The target is a kinase from Deinococcus.

Target sequence: MLIVFSGLPGTGKSTLARQLAQDGRAVYLRVDTVEAALMNAGHTGITVEGYAVEYAIAADNLKLGLNVVVDCVNPVAATRDAWAAVARQTSTPLVNVEVVCSDTGEHRRRVEARWEDPEQHTGKWSPPGWHGLQEYVRNYEPWQTPRRVLDTSAGTPQDHLTALLALLAAPQVL

Starting binder sequence: SRQTLLEAIFEAAASDDDDEPEFFRFFVEGLARALGVSAKEFRKELKRAARASDGDEVTFDFGGYRITVDKNNEITIVPRR

Computed backbone of the complex, before any changes:
Amino acid sequence: MLIVFSGLPGTGKSTLARQLAQDGRAVYLRVDTVEAALMNAGHTGITVEGYAVEYAIAADNLKLGLNVVVDCVNPVAATRDAWAAVARQTSTPLVNVEVVCSDTGEHRRRVEARWEDPEQHTGKWSPPGWHGLQEYVRNYEPWQTPRRVLDTSAGTPQDHLTALLALLAAPQVL
Amino acid sequence: SRQTLLEAIFEAAASDDDDEPEFFRFFVEGLARALGVSAKEFRKELKRAARASDGDEVTFDFGGYRITVDKNNEITIVPRR
């Protein structure tokens, strides 16, 4: 199974994706990890490279019969379609999960807290602050294909995990 | 099956329990188990919400969650405080 987490920075997406991968003993792929490594190795102007690396690694692991959990923004149809192509090329079931935080104040607090935490920065790579987040918002296309939506604006982390497992248990098209 | 989840929900709400679409039954059983709630009560509340819907989506609260199913086979879950 290929499970693709999508959504803006600061929605709680990575926390859920890591927990799911750990509990399910799945391969965990985070685009920010690849991009941080490239930047810290001296590369600049990274655009599509992190996604391209992850499409290839995901395909390799899916062909081995391993489950894969992907953690990325997926702001545009091009990346969303590329993940669907990986699933199709490997004859693997695909589940798209979009994580949103519908409370703007809460979303801002999370983004600002992450920015202010030195441990959330990885060498030359940094998460966006609130101002930087607005570029992600401007570039985030409406979804044109089915996905499951988890809103983390309220509830506990356990509530979010329970809701995630319910979304994953829901049937697609039979 | 080409039936969307929303279509299956509306069909089930219009049907006797014995005539429910397979897609509806799988949805109810899967979500109720995952949320740790009664499948019987979940089904009842979902059918009630479907009967009250304008046809574009179904939204209901159950078990501390707000659940929405729309015409594009999209499911949204919002935990409540």
């Amino acid at each position: 199974m290929l499970i693709v987490f999508s959504g803006l920075p600061g929605t709680g997406k990575s926390t859920l994706a890591r927990q799911l991968a750990q509990d399910g003993r799945a391969v965990y792929l985070r685009v920010d990890t690849v991009e941080a490594a490239l930047m810290n190795a001296g590369h600049t102007g990274i655009t599509v490279e992190g996604y391209a690396v992850e499409y290839a690694i995901a395909a390799d692991n899916l062909k081995l019969g391993l489950n894969v959990v992907v953690d990325c923004v997926n702001p545009v149809a091009a990346t969303r379609d590329a993940w669907a192509a990986v699933a199709r090329q490997t004859s693997t079931p695909l589940v798209n999960v979009e994580v949103v935080c519908s409370d703007t104040g809460e979303h801002r607090r999370r983004v600002e807290a992450r920015w202010e935490d030195p441990e959330q920065h990885t060498g030359k790579w940094s998460p966006p602050g609130w101002h930087g987040l607005q570029e992600y918002v401007r570039n985030y296309e409406p979804w044109q294909t089915p996905r499951r939506v988890l809103d983390t604006s309220a509830g506990t982390p356990q509530d979010h995990l329970t809701a995630l497992l319910a979304l994953l248990a829901a049937p697609q098209v039979l | 099956s080409r039936q969307t989840l929303l279509e299956a929900i509306f069909e089930a709400a219009a049907s006797d329990d014995d005539d429910e679409p397979e897609f509806f039954r799988f949805f109810v059983e899967g979500l109720a188990r995952a949320l740790g709630v009664s499948a019987k009560e979940f089904r009842k509340e979902l059918k009630r919400a479907a009967r009250a819907s304008d046809g574009d989506e179904v939204t209901f609260d159950f078990g501390g969650y707000r659940i929405t199913v729309d015409k594009n086979n999209e499911i949204t879950i919002v935990p409540r405080r």

Every structure and outcome here is a computed prediction, with nothing measured in a lab.

The binder with F26W+G30N+Y65F is predicted to be a comparable hit to the parent sequence, meaning the best design so far, which stays unchanged. In the binder's second helix, W26 only grazes the target's P171, where F26 packed, while N30 gains packing against the target's A169. In the second strand, F65 keeps the tyrosine's contacts with the target's T162 and A163 and adds D159. The binder's F27 loses the target's A170, so gains and losses may cancel.

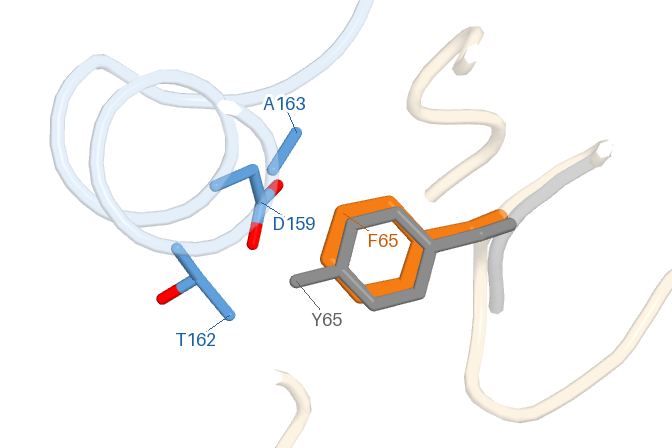
Y65F beside the target's D159, T162 and A163, with the old side chain in gray, the new one in orange and target residues in blue. Throughout, dashed lines are the polar contacts of just the one model drawn; only those that persist from model to model count as bonds in the text.

For the Y65H mutant, predicted binding is far weaker than that of the parent sequence. Y65 rests against T162 and A163 on a target helix, but with histidine the binder cannot be placed reliably, so there are no new contacts to read. The smaller, more polar ring may cover this patch poorly. Y65 stays.

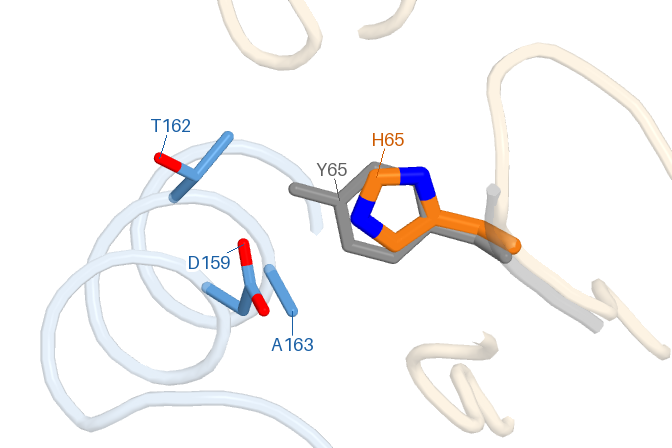
Y65H with the target's D159, T162 and A163.

The E74N mutant's modelled grip on the target is far tighter than before. E74, in the binder's third strand, packs against the target's R147 and forms a salt bridge with it. N74 instead hydrogen-bonds to the backbone of R147, and the binder's N73 gains contact with the target's P146. The third strand pairs with a target strand here, and a short, neutral amide plausibly suits that close approach better than a longer, charged side chain. This mutant becomes the parent sequence.

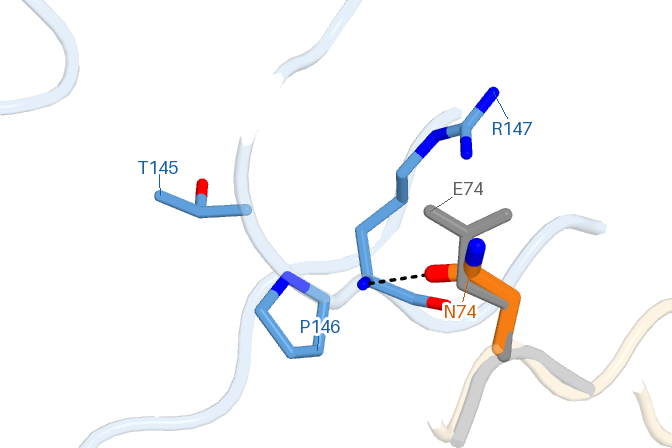
E74N with the target's T145, P146 and R147.

With Y65T+N72Y+T76I, the binder is computed to be a weaker hit than the parent sequence and is set aside. T65 holds none of the contacts that Y65 makes with the target's D159, T162 and A163. Binder loop position 72 still only brushes the target's P146, and I76 lies against the target's V149 as threonine did. The binder's P79 gains the target's L150. Losing the ring at 65 is the likeliest cause, though the substitutions are not separated.

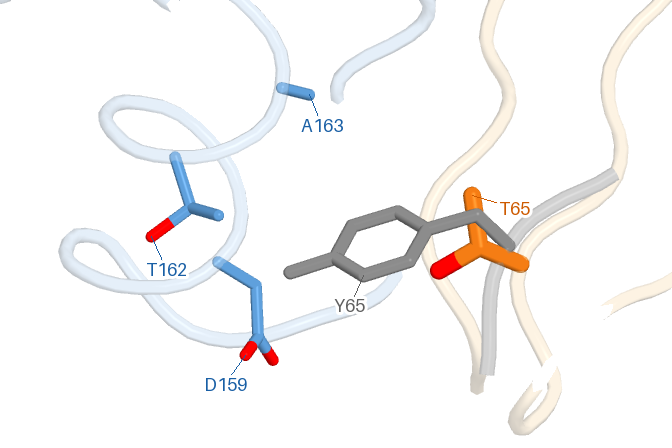
Y65T with the target's D159, T162 and A163.

In the I77F mutant, binding is predicted to be far weaker than in the parent sequence. The binder's I77 makes backbone hydrogen bonds with the target's V149 and D151 and sets its side chain against A163 and L167. F77 keeps all of these and adds A166, but its neighbours shift. Binder Y65 loses target T162 while gaining a hydrogen bond to the D159 backbone, and binder P79 trades target D159 for A154. The ring may be too bulky for this space, and I77 is retained.

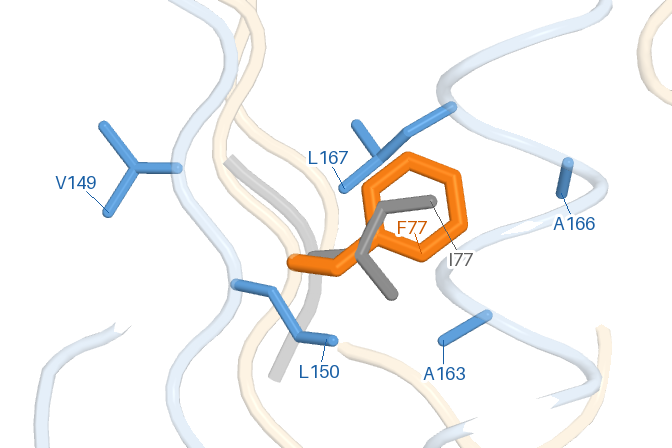
I77F among the target's V149, L150, A163, A166 and L167.

The I9T+F27L+Y65F mutant's predicted grip is looser than before, and it is not carried forward. Binder position 9, in the first helix, has no lasting target contact with either side chain, and F65 touches the same residues as Y65. L27 keeps the target's P171 but loses A170. The binder's L31 also loses A170, and its R2 loses the target's L174. Thinner packing around A170 could be responsible, as could a polar threonine unsettling the binder's own fold.

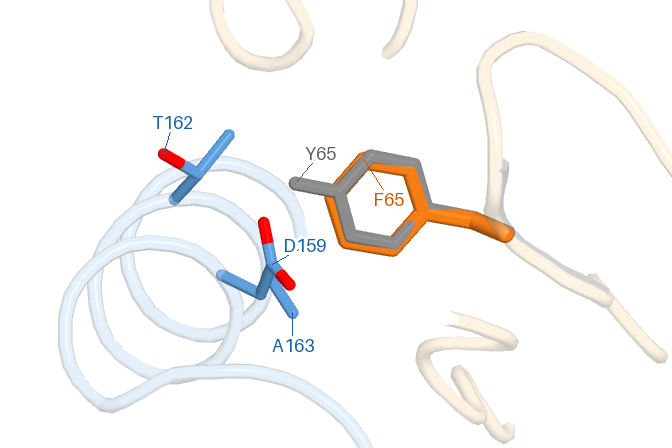
Y65F with the target's D159, T162 and A163.

The binder with F26E is a stronger predicted hit than the parent sequence and replaces it. Both side chains lie against the target's P171, and the only other change is that the binder's R2 loses the target's L174, so the contacts do not explain the gain. One possibility is that this helix position is partly exposed to water and better served by a polar side chain.

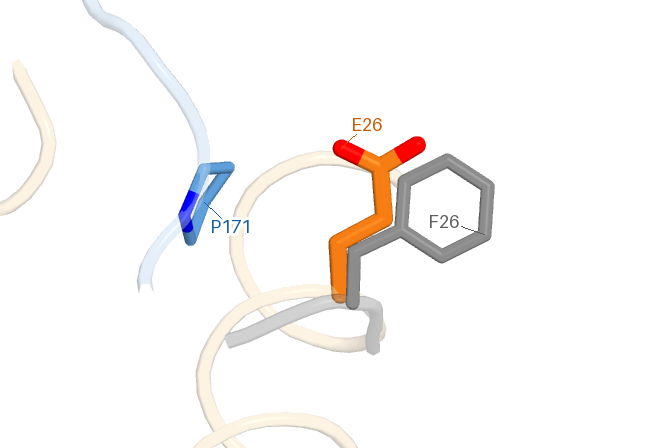
F26E beside the target's P171.

For F23A, computed binding is on par with that of the parent sequence, which is kept. F23, in the binder's second helix, packs against the target's P171 and V173, whereas alanine scarcely reaches them. The binder's A34 meanwhile picks up the target's L165. Either the ring contributes little despite sitting in the interface, or the new contact makes up for it.

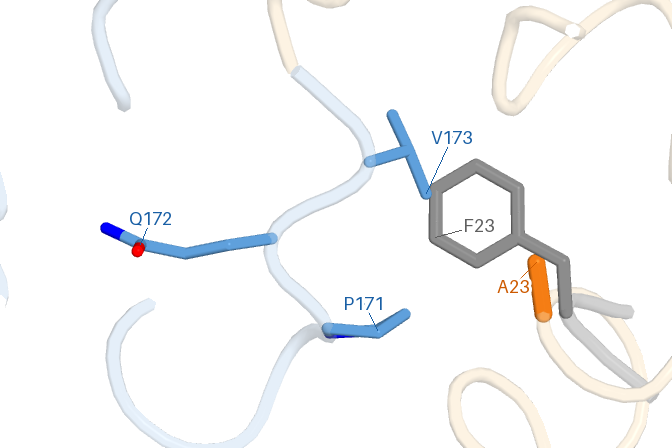
F23A with the target's P171, Q172 and V173.

The L35Q+V78I+R81I mutant's grip is predicted to be far looser than before. In the parent sequence, which stays, L35 meets the target's A166 and V78 meets its D151, while R81 makes a backbone hydrogen bond with the target's G155 and a salt bridge with D159. The mutant yields no dependable bound arrangement. A polar glutamine at a nonpolar contact and the removal of the arginine's charge are both plausible causes, and they cannot be told apart.

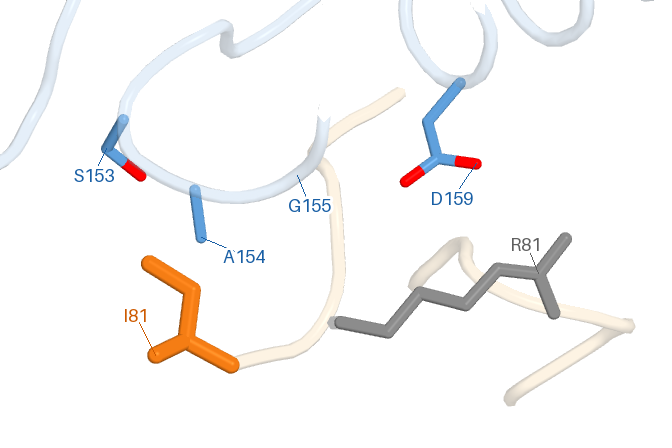
R81I, with the mutant overlaid on the parent sequence's pose, near the target's S153, A154, G155 and D159.

With R33K, the binder is modelled as a comparable hit to the parent sequence. Neither side chain at this second-helix position makes a persistent contact with the target, and the positive charge is preserved, which probably explains the indifference. R33 remains.

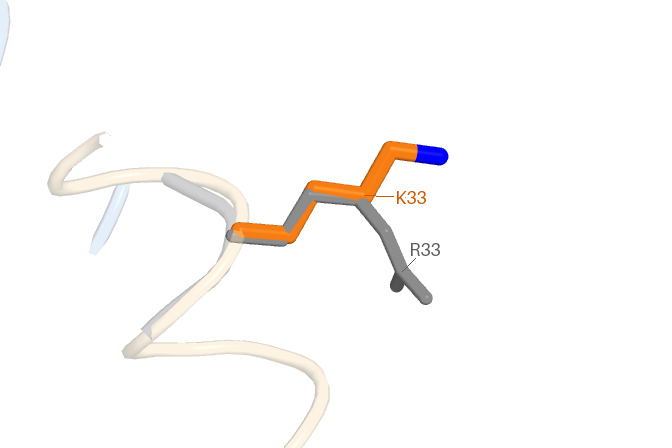
R33K, with no target residue close enough to be drawn.

The I75E mutant is expected to bind far more weakly than the parent sequence. This third-strand position keeps its backbone hydrogen bonding to the target's V149, but glutamate loses the isoleucine's packing against L167. The binder's I77 gains the target's A166, evidently without compensating. Placing a charge beside a leucine is likely costly, and strand pairing alone seems insufficient. I75 is kept.

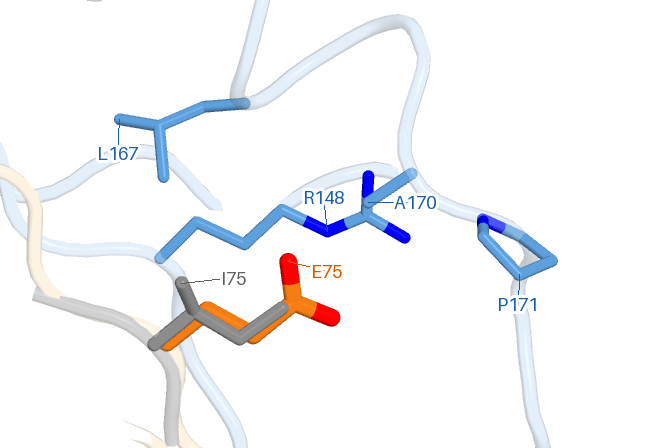
I75E with the target's R148, L167, A170 and P171.

The G30K mutant's computed grip is no tighter or looser than before, so G30 stays. Lysine reaches from the binder's second helix to rest on the target's A169, which glycine hardly touches. N30 made the same contact in an earlier mutant that was also neutral, suggesting that filling this spot adds little.

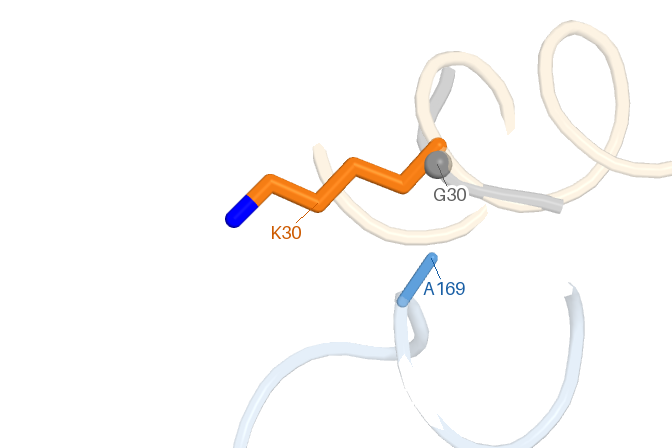
G30K beside the target's A169.

The binder with N74Y is predicted to be a far weaker hit than the parent sequence. Tyrosine spreads over the target's T145, P146 and R147 and hydrogen-bonds to the backbone of T145, and the binder's I77 gains the target's A166. However, the bond to the R147 backbone disappears, as does the contact between binder N73 and target P146. Both arrived with E74N, which suggests that this particular fit matters more than added surface. N74 is retained.

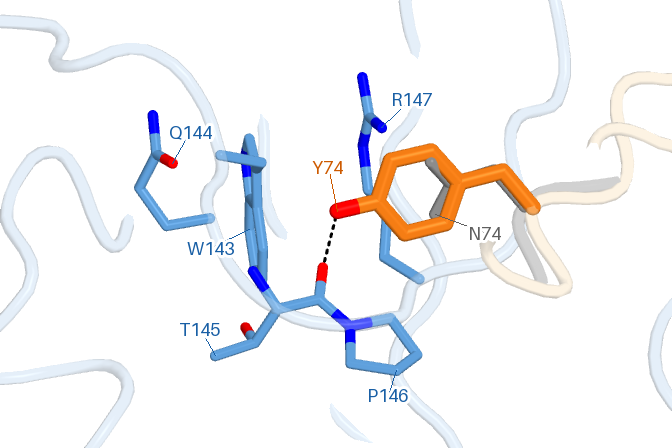
N74Y with the target's W143, Q144, T145, P146 and R147.

For E26K, predicted binding is on par with that of the parent sequence, and E26 stays. Lysine lies against the target's P171 just as glutamate does. Since reversing the charge makes no clear difference, the earlier gain at binder position 26 probably reflects a polar, flexible side chain replacing an aromatic one, with no particular need for an acid.

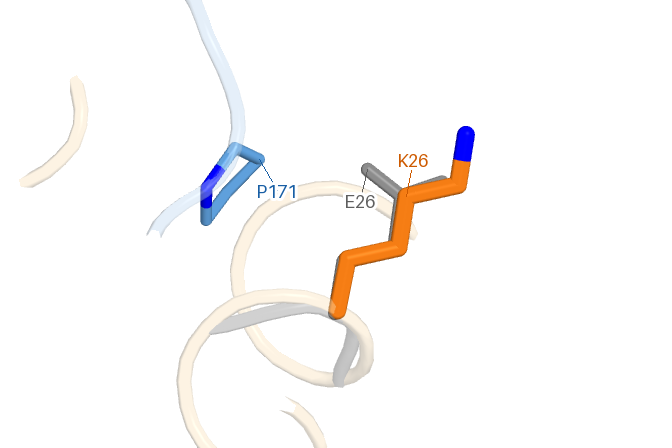
E26K beside the target's P171.

The R2Y+L5Y+V78K mutant's modelled grip is tighter than before. Near the binder's N-terminus, R2 and L5 have no stable target contacts. Y2 now forms a backbone hydrogen bond with the target's L174, while Y5 hydrogen-bonds to the backbone of the target's P171 and packs against V173. K78 meets the target's D151 as valine did. Binder residues S1, F27 and A34 gain the target's L174, A170 and L165 respectively, and binder E26 leaves P171. Engaging the target's C-terminal tail is a reasonable explanation, although no substitution is tested alone. All three enter the parent sequence.

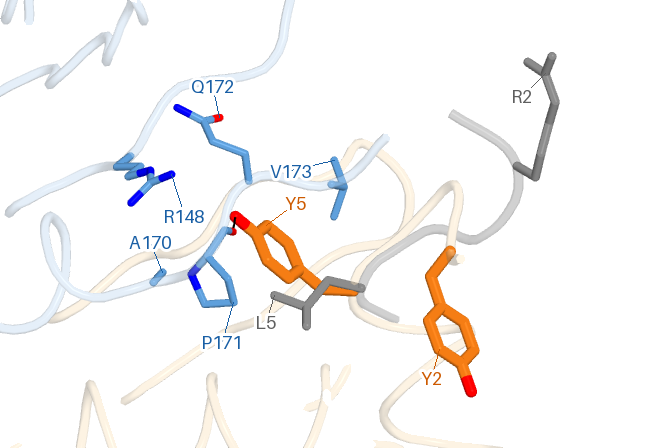
L5Y and R2Y with the target's R148, A170, P171, Q172 and V173.

With Q3Y+I77W+R81M, the binder is a far weaker predicted hit than the parent sequence and is dropped. Y3, like Q3, only skims the target's tail. W77 keeps the strand pairing and the contacts with the target's A163, A166 and L167, and M81 gains a backbone hydrogen bond with the target's G155. Binder L31 gains target A169, but binder Y2 loses its bond to target L174. Given the result for I77F, crowding at 77 is the leading suspect, though the other substitutions may contribute.

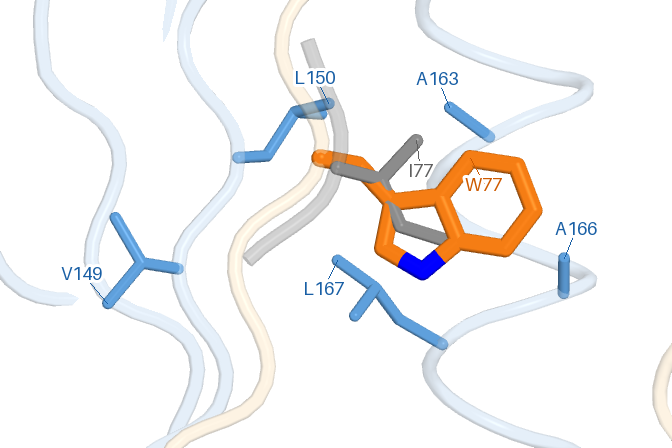
I77W among the target's V149, L150, A163, A166 and L167.

In the T76V mutant, computed binding is level with that of the parent sequence, so T76 remains. Valine has nearly the shape of threonine and sits against the target's V149 in its place, while the binder's P79 loses the target's H160. The hydroxyl at this third-strand position appears dispensable.

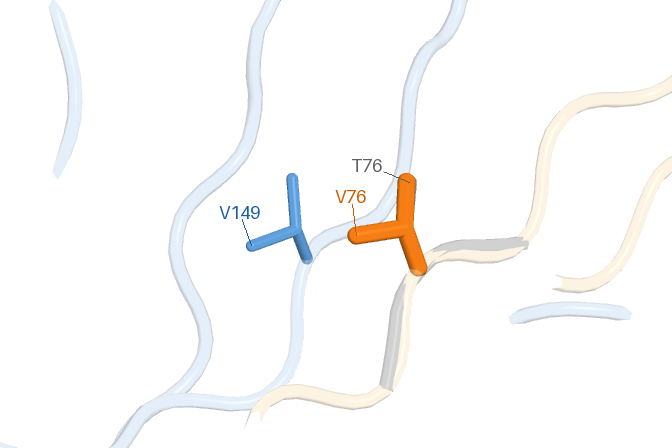
T76V beside the target's V149.

The L31V mutant's predicted grip is neither tighter nor looser than before. L31, in the binder's second helix, spans the target's A166 and A170, whereas the shorter valine reaches only A170. The binder's S1 also loses the target's L174. A smaller nonpolar side chain seems adequate here but brings no advantage, and L31 stays.

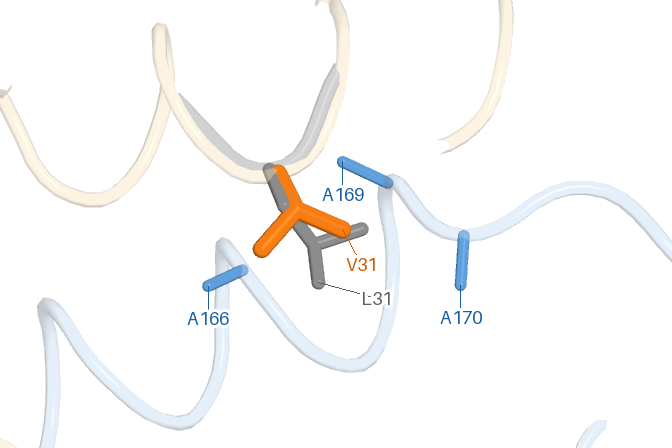
L31V with the target's A166, A169 and A170.

The best design overall carries R2Y+L5Y+F26E+E74N+V78K. It is predicted to bind far better than the starting design, and its interface is modelled with confidence.

Final binder sequence: SYQTYLEAIFEAAASDDDDEPEFFREFVEGLARALGVSAKEFRKELKRAARASDGDEVTFDFGGYRITVDKNNNITIKPRR

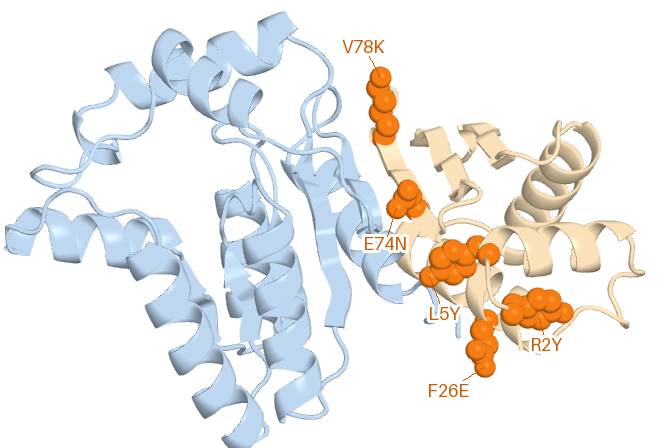
The whole final complex, with the target in pale blue, the binder in pale orange and the side chains that differ from the start as orange spheres.

The predictions favor a binder that pairs a strand with the target's V149 and D151 and covers the neighbouring helix face, at A163, A166 and L167, with nonpolar side chains of the appropriate size. Isoleucine suits binder positions 75 and 77, which supply both backbone bonds and packing. Position 74 does best with asparagine, whose short amide reaches the backbone of the target's R147. Position 65 favors tyrosine over the target's D159, T162 and A163, with phenylalanine apparently tolerated.

Around this core, the predictions favor a polar side chain of either charge at binder position 26. Evidence from combined substitutions also supports tyrosines at 2 and 5 along the target's tail, together with K78, and keeping F27 and L35. Binder positions 23, 30, 31, 33 and 76 accept the substitutions tried with little effect. The changes to avoid are a negative charge at 75, aromatic bulk at 74 or 77, and histidine or probably a small polar residue at 65. Against this target, extra contacts from a larger side chain do not by themselves improve predicted binding, and along the paired strand a close fit appears to count for more.